# Side-chain swaps in a minibinder against a YopX domain protein

An arginine, next to a lysine on a loop, marks the binding site on this YopX protein domain-containing protein from Bacillota. The site continues across strands bearing several hydrophobic side chains. The binder is a helical minibinder of 65 residues. No binder described here has been made or assayed, and all structures and binding effects are predictions.

Target sequence: MKRGIYGKYNNMEYKIIADMDDNILIMTKDRNKIDGSFKETKRGELFKKIVKPEDLSECINIVPYGLIDGDKVNIMQERDDKYQIETSNLLIGTKLNLPRVDRDSWLGWVPMNKVTLIEEKKPFNPFNLV

Starting binder: MSREELIREIIQLIKEIPYKARKLREFIEKEAERNDLNFARSTAEEFIFLIEEDAEILIEKLKML

In silico complex, binder last:
């Protein structure tokens, strides 16, 4: 699932983050989307490039969540064809038989096929990052 | 690699981890003022990944001493 800010650079989509010096970065794991101007992390898992807001187009903010029988749940992570879902709603947590992990938190693993993934997308202005 | 070079790399990693942790704290404090939580989450996760990467490499190098 996608989460965060995404935008196009040279007609290809990348996740957008910042670095420690307040530069805007595009990042990808896909070696087919990089060239020699990208920098690799120490273990070679990610490729990153400094860009300017004006170099980005079609920027969107993606906020994912799940629906189970019309009930909204947070999706924390995915692993092995399951979602780890969370809710602060007692009625939803009880209905779904989720373990209670805190006073106001029910957290558990469910099969991905029981959850409808919704990726809510909103336009994002990349100049808001500067 | 010589033992002296390995020790220098270990010392560098020990310095980099606190530096990155400070930069993460500074970033979080700045982004709390902007209320851009989704971007802030993604960027913070990357800073944490870099810190964890350094710590894993540090452990591996310490085992080589």
């Amino acid at each position: 699932m996608k989460r965060g800010i995404y935008g196009k650079y040279n007609n290809m989509e990348y996740k957008i983050i910042a670095d420690m010096d307040d530069n805007i970065l595009i990042m990808t794991k896909d070696r087919n989307k990089i060239d020699g101007s990208f920098k690799e992390t120490k273990r070679g898992e990610l490729f990153k490039k400094i860009v300017k807001p004006e170099d980005l187009s079609e920027c969107i903010n993606i906020v994912p969540y799940g629906l189970i029988d019309g009930d909204k749940v947070n999706i924390m992570q995915e692993r092995d064809d399951k979602y780890q879902i969370e809710t602060s709603n007692l009625l939803i947590g009880t209905k779904l038989n989720l373990p209670r992990v805190d006073r106001d938190s029910w957290l558990g693993w469910v099969p991905m096929n029981k959850v409808t993934l919704i990726e809510e997308k909103k336009p994002f202005n990349p100049f808001n990052l500067v | 690699m010589s033992r002296e070079e390995l020790i220098r790399e270990i010392i560098q990693l020990i310095k980099e981890i606190p530096y990155k942790a400070r930069k993460l704290r500074e970033f979080i404090e700045k982004e709390a003022e902007r209320n851009d939580l989704n971007f802030a989450r993604s960027t913070a996760e990357e800073f944490i990944f870099l810190i964890e990467e350094d710590a894993e490499i540090l452990i591996e190098k310490l085992k080589m001493l």

Each step applies one or more swaps to the parent sequence, meaning the best design so far, and is compared with it. A variant is carried forward only if it improves on that parent.

Step 1. In Q12E/D36N/F49H, binder Q12 has no lasting target contact, loop residue D36 grazes target F124, and F49 in helix 2 rests against target T41, E45 and L46. Predicted affinity is essentially unchanged. H49 hydrogen bonds to target E45, and binder E46 gains packing against target M27 and K48. These gains may offset the lost phenylalanine contacts.

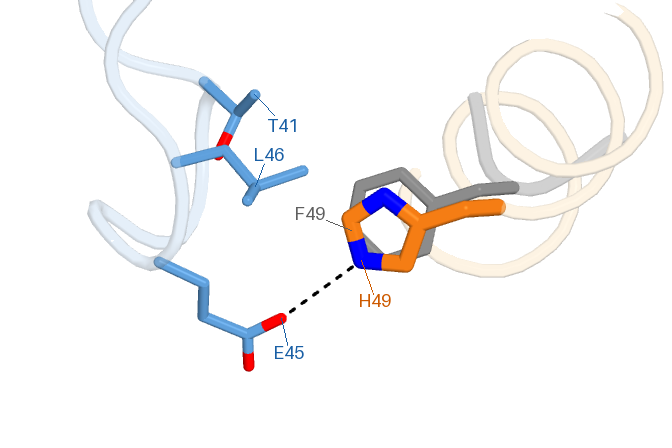
F49H beside target T41, E45 and L46, with the old side chain gray, the new one orange and target residues blue. These views use one predicted model apiece and draw its polar contacts as dashes; only those that persist from model to model count as bonds in the text.

Step 2. K23P/I57P/E60L replaces a helix 1 lysine lying against target M20 and two helix 2 residues: I57, which contacts target K42 and R43, and E60, which forms a salt bridge with R43. Predicted affinity is far lower. The variant cannot be placed reliably on the target. Proline interrupts helical hydrogen bonding, so one in each helix probably distorts the fold, while leucine cannot pair with the arginine's charge.

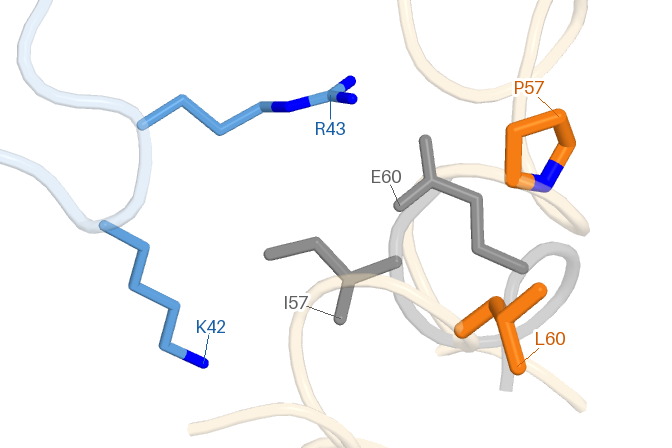
E60L and I57P near target K42 and R43, with the variant laid onto the parent's pose.

Step 3. Before K30H/F47R/E56K, binder K30 pairs with target D22, F47 lies against target D19 and M20, and E56 pairs with target R43. The variant is inferior by the score, and its binding position is uncertain. Plausible causes are the loss of two salt bridges, a charge replacing a hydrophobic contact, and a lysine facing R43, but their effects cannot be separated.

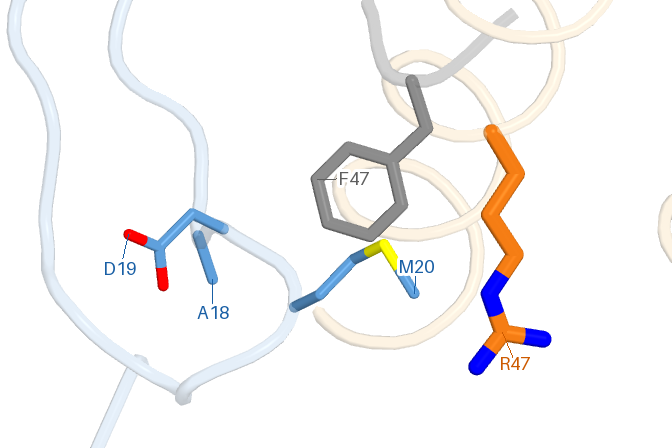
F47R near target A18, D19 and M20.

Step 4. F47M alone replaces the helix 2 ring that meets target D19 and M20. Predicted affinity holds level. Binder M47 retains the contact with M20 but not with D19, suggesting that a flexible hydrophobic side chain suffices here.

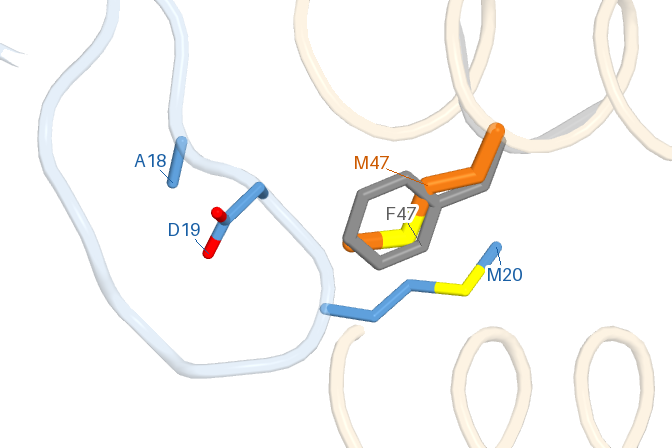
F47M beside target A18, D19 and M20.

Step 5. Y19F removes the hydroxyl from a helix 1 tyrosine that only brushes target M20 and D21. The result is far inferior by the score, with no dependable binding geometry. The tyrosine's faint contacts do not explain so large an effect.

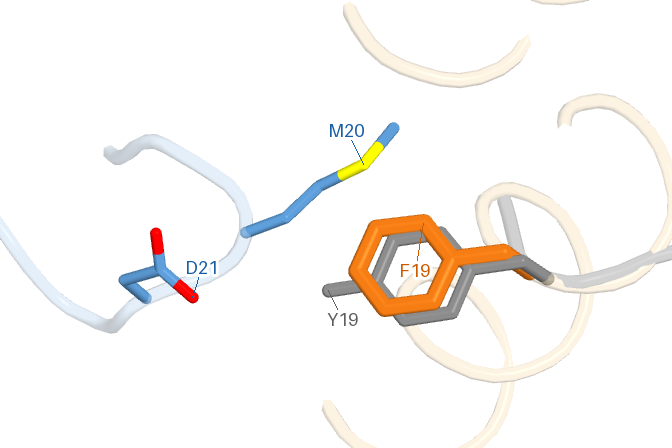
Y19F near target M20 and D21, with the variant superimposed on the parent's pose.

Step 6. I57S puts a small polar residue in helix 2 where isoleucine lies against target K42 and R43. Predicted affinity is lower, and the modelled placement is unreliable. Lysine and arginine have hydrocarbon stems beneath their charged tips, and serine is probably too short and polar to cover them.

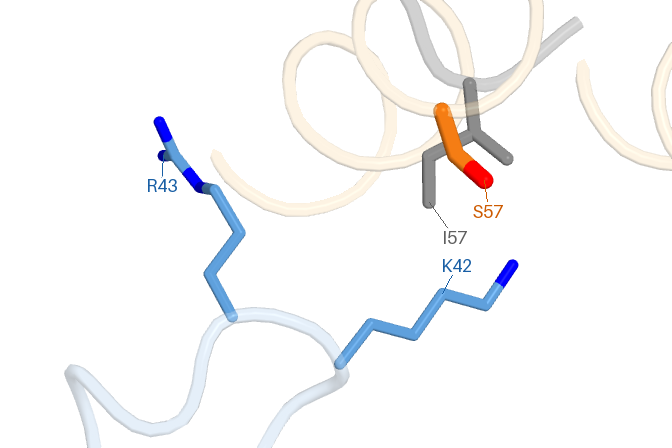
I57S near target K42 and R43.

Step 7. N38I/F39M/T43L alters the start of helix 2. Binder N38 hydrogen bonds to target N61 and the I62 backbone, F39 nestles among target I5, I17, A18 and L129, and T43 hydrogen bonds to the target A18 backbone. Together the swaps give a much lower predicted affinity, and no trustworthy complex emerges. Isoleucine and leucine side chains cannot make those hydrogen bonds, and methionine may fill the hydrophobic patch less well than a ring. No swap can be blamed individually.

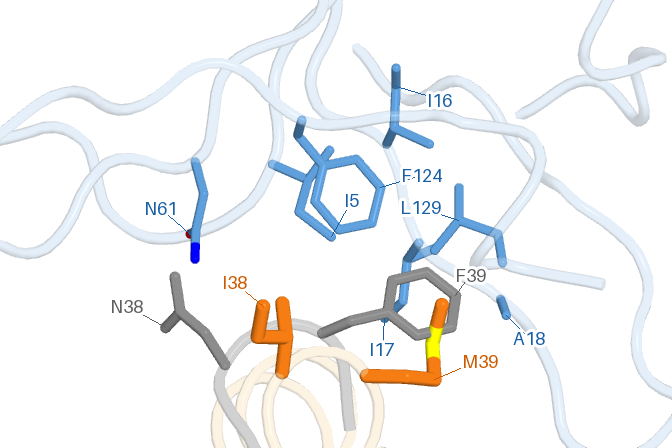
F39M and N38I near target I5, I17, A18, N61 and L129.

Step 8. E53D shortens a helix 2 glutamate that lies against target K42 and R43 and hydrogen bonds to their backbone. By the score, the variant is inferior. Its position on the target is poorly defined. Since the charge is preserved, reach is the likely issue: aspartate may fall short of the loop backbone.

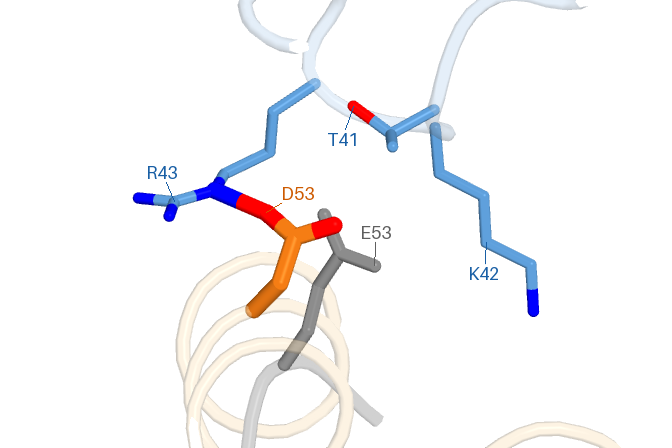
E53D near target T41, K42 and R43.

Step 9. In R34M/F39W/R41W, loop residue R34 hydrogen bonds to the target L129 backbone, F39 occupies the hydrophobic patch, and R41 lies against the like-charged target R3. The variant ranks about equal to the parent sequence. M34 loses its target contact, W39 additionally reaches target I16, and W41 meets R3 without charge repulsion. Gains and losses may cancel, but the patch appears to have room for a larger ring.

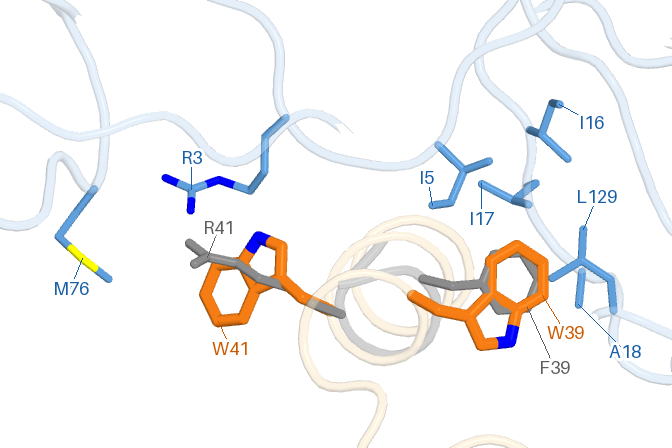
F39W and R41W with target R3, I5, I16, I17, A18 and L129.

Step 10. F39Y adds a hydroxyl to the binder ring that sits among target I5, I17, A18 and L129. There is no clear change in predicted affinity. Y39 keeps these contacts and hydrogen bonds to the A18 backbone, while binder R34 gains a bond to the target N128 backbone. The new bonds may merely repay the cost of displacing water from polar groups.

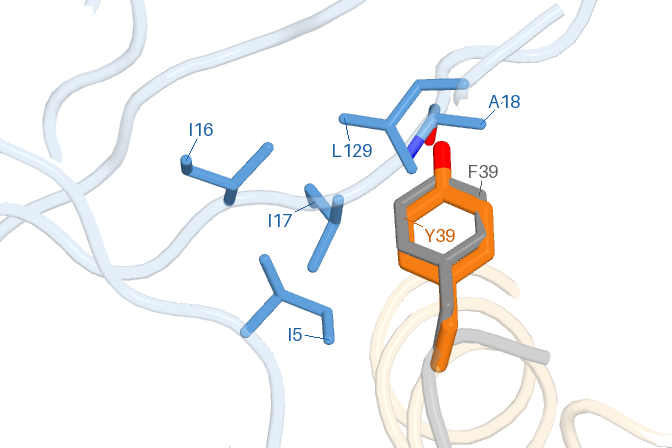
F39Y among target I5, I16, I17, A18 and L129.

Step 11. E46Y replaces a helix 2 glutamate that touches target I17 and forms a salt bridge with target K48. Predicted affinity is far higher, and this variant becomes the parent sequence. Binder Y46 lies against target I17, L25 and L46 and hydrogen bonds to K48. Binder N38 and L50 also gain contacts with target G4 and T41, respectively. Tyrosine probably suits this spot because its ring covers hydrophobic surface while its hydroxyl still engages the lysine.

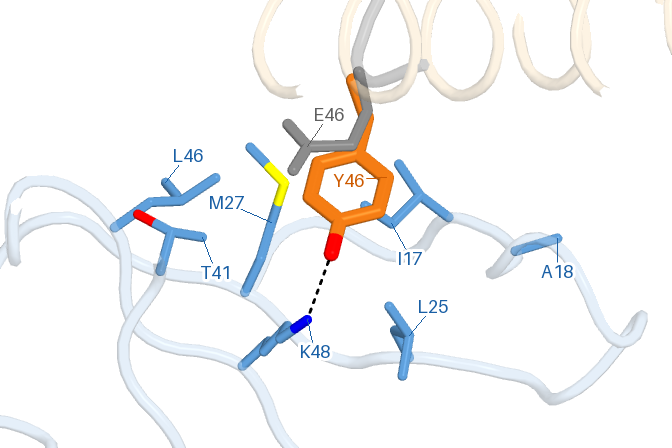
E46Y with target I17, L25, M27, L46 and K48.

Step 12. N35K/F49H/E52K changes loop residue N35 and helix 2 residue E52, neither in steady contact with the target, along with F49, which rests against target T41, E45 and L46. The variant is superior by the score and is carried forward as the parent sequence. K35 makes no lasting contact. H49 hydrogen bonds to target E45 and lies against it and L46, while K52 forms a salt bridge with E45. Binder E53 loses some packing against the target loop and now sits near the like-charged E45. Two polar partners for E45 probably account for the gain. F49H brought no benefit in the step 1 combination, which hints at a role for K52, but no swap is isolated.

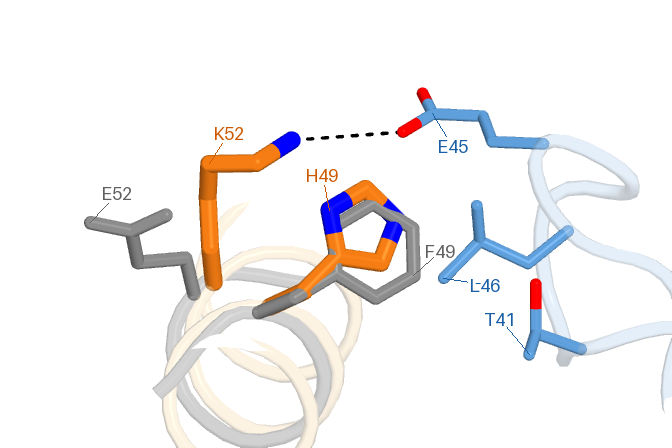
F49H and E52K beside target T41, E45 and L46.

Step 13. E16D/D36N/D54S alters three binder acids. E16 in helix 1 and D54 in helix 2 both pair with target K42, and D36 now hydrogen bonds to target N61. The combination has lower predicted affinity. D16 keeps its salt bridge, but N36 and S54 only skim the target. The bonds from binder N38, Y46 and K52 to target G4, K48 and E45, respectively, also disappear. Depriving K42 of one acidic partner may loosen the wider interface.

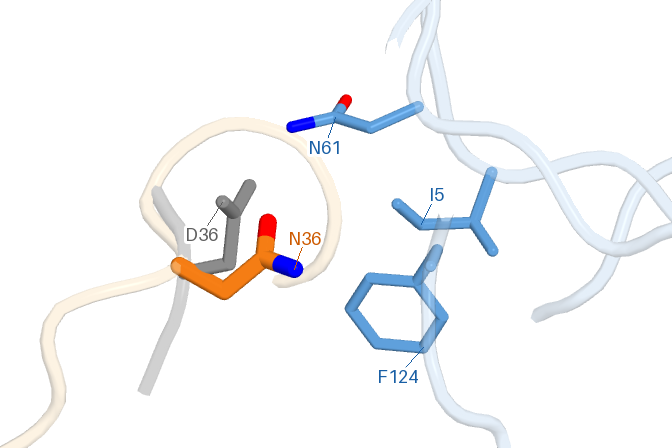
D36N near target I5, N61 and F124.

Step 14. D36N alone neutralizes the binder loop aspartate that hydrogen bonds to target N61. Predicted affinity stays about the same. N36 has no persistent target contact, so that bond appears dispensable.

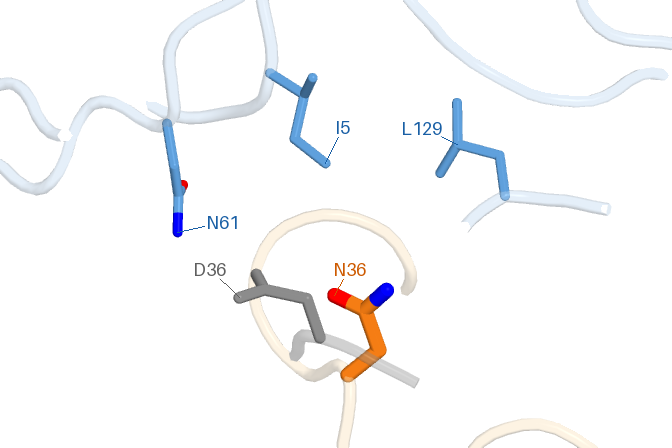
D36N near target I5, N61 and L129.

Step 15. E16D alone shortens the helix 1 partner of target K42. The score does not distinguish this variant from the parent sequence. The salt bridge survives, perhaps because the flexible lysine adjusts. With steps 14 and 15 both neutral, D54S is the likeliest cause of the loss in step 13, although a combined effect remains possible.

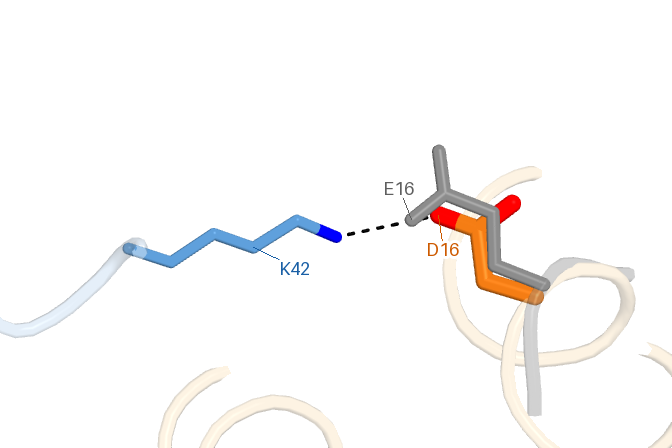
E16D beside target K42.

Step 16. M64E changes a residue at the end of helix 2 that has no regular contact with the target. Predicted affinity is comparable to the parent's. E64 also stays clear of the interface, which probably explains the indifference.

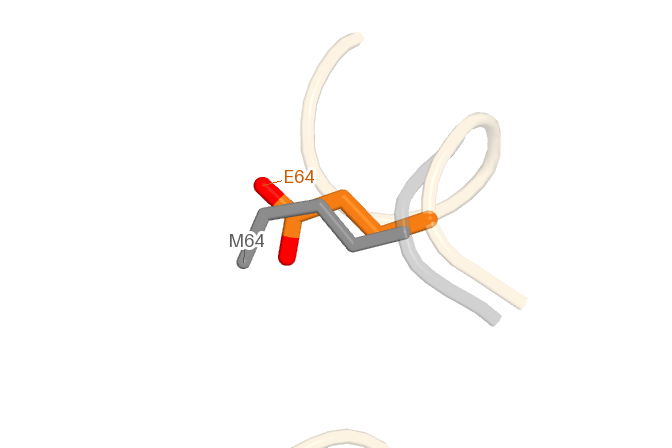
M64E, with no target residue close enough to be drawn.

Step 17. In F39Y/F47W/E56Y, binder F39 fills the hydrophobic patch, F47 meets target D19 and M20, and E56 pairs with target R43. This variant is inferior by the score. Y39 and W47 preserve the packing, and W47 adds a hydrogen bond to the target A18 backbone. Y56 touches R43 but cannot form the salt bridge, and binder K52 loses its pairing with target E45. Since F39Y was neutral in an earlier parent, the lost charge pairs or the bulk of W47 are likelier causes.

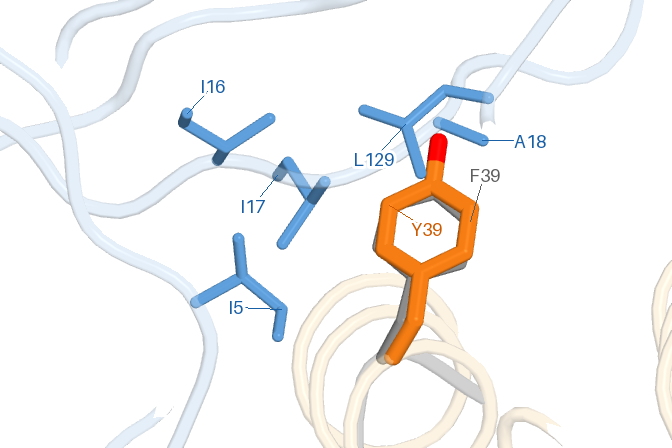
F39Y among target I5, I16, I17, A18 and L129.

The best design overall is that of step 12, which carries N35K/E46Y/F49H/E52K. Its predicted affinity is far higher than that of the starting binder, and its interface is modelled with confidence.

Final binder: MSREELIREIIQLIKEIPYKARKLREFIEKEAERKDLNFARSTAEYFIHLIKEDAEILIEKLKML

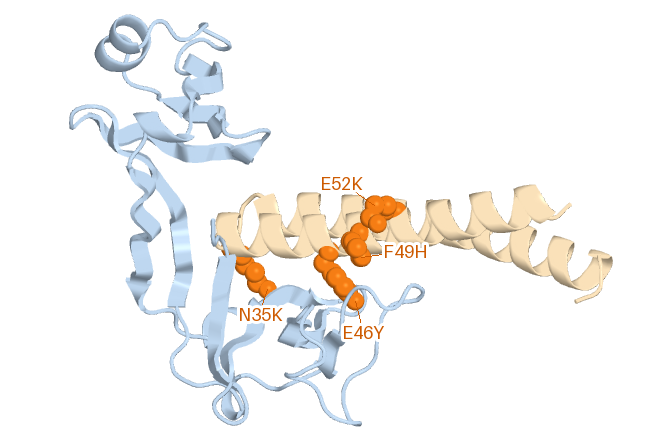
The whole final complex, with the target pale blue, the binder pale orange and side chains that differ from the start as orange spheres.

The predictions favor a binder whose second helix carries most of the interface. The clearest gain comes from tyrosine at binder position 46, covering target I17, L25 and L46 and bonding to K48. Position 39 accepts any of the three large aromatic side chains against target I5, I17, A18 and L129, while position 47 accepts phenylalanine or methionine against target M20. Binder N38 and T43 supply hydrogen bonds to the target backbone and appear worth keeping, although they were changed only as part of a group.

At the target's charged loop, the predictions favor the full reach of glutamate at binder position 53 and the hydrophobic bulk of isoleucine at 57. They also favor H49 and K52 together facing target E45 and, on evidence from combined swaps, acids at 54, 56 and 60 facing target K42 and R43. Binder positions 16, 36 and 64 tolerate the single swaps tried. The changes to avoid are shortening binder E53 or I57, removing the hydroxyl of binder Y19 and, probably, placing prolines in the helices or stripping the target's basic loop of its acidic partners.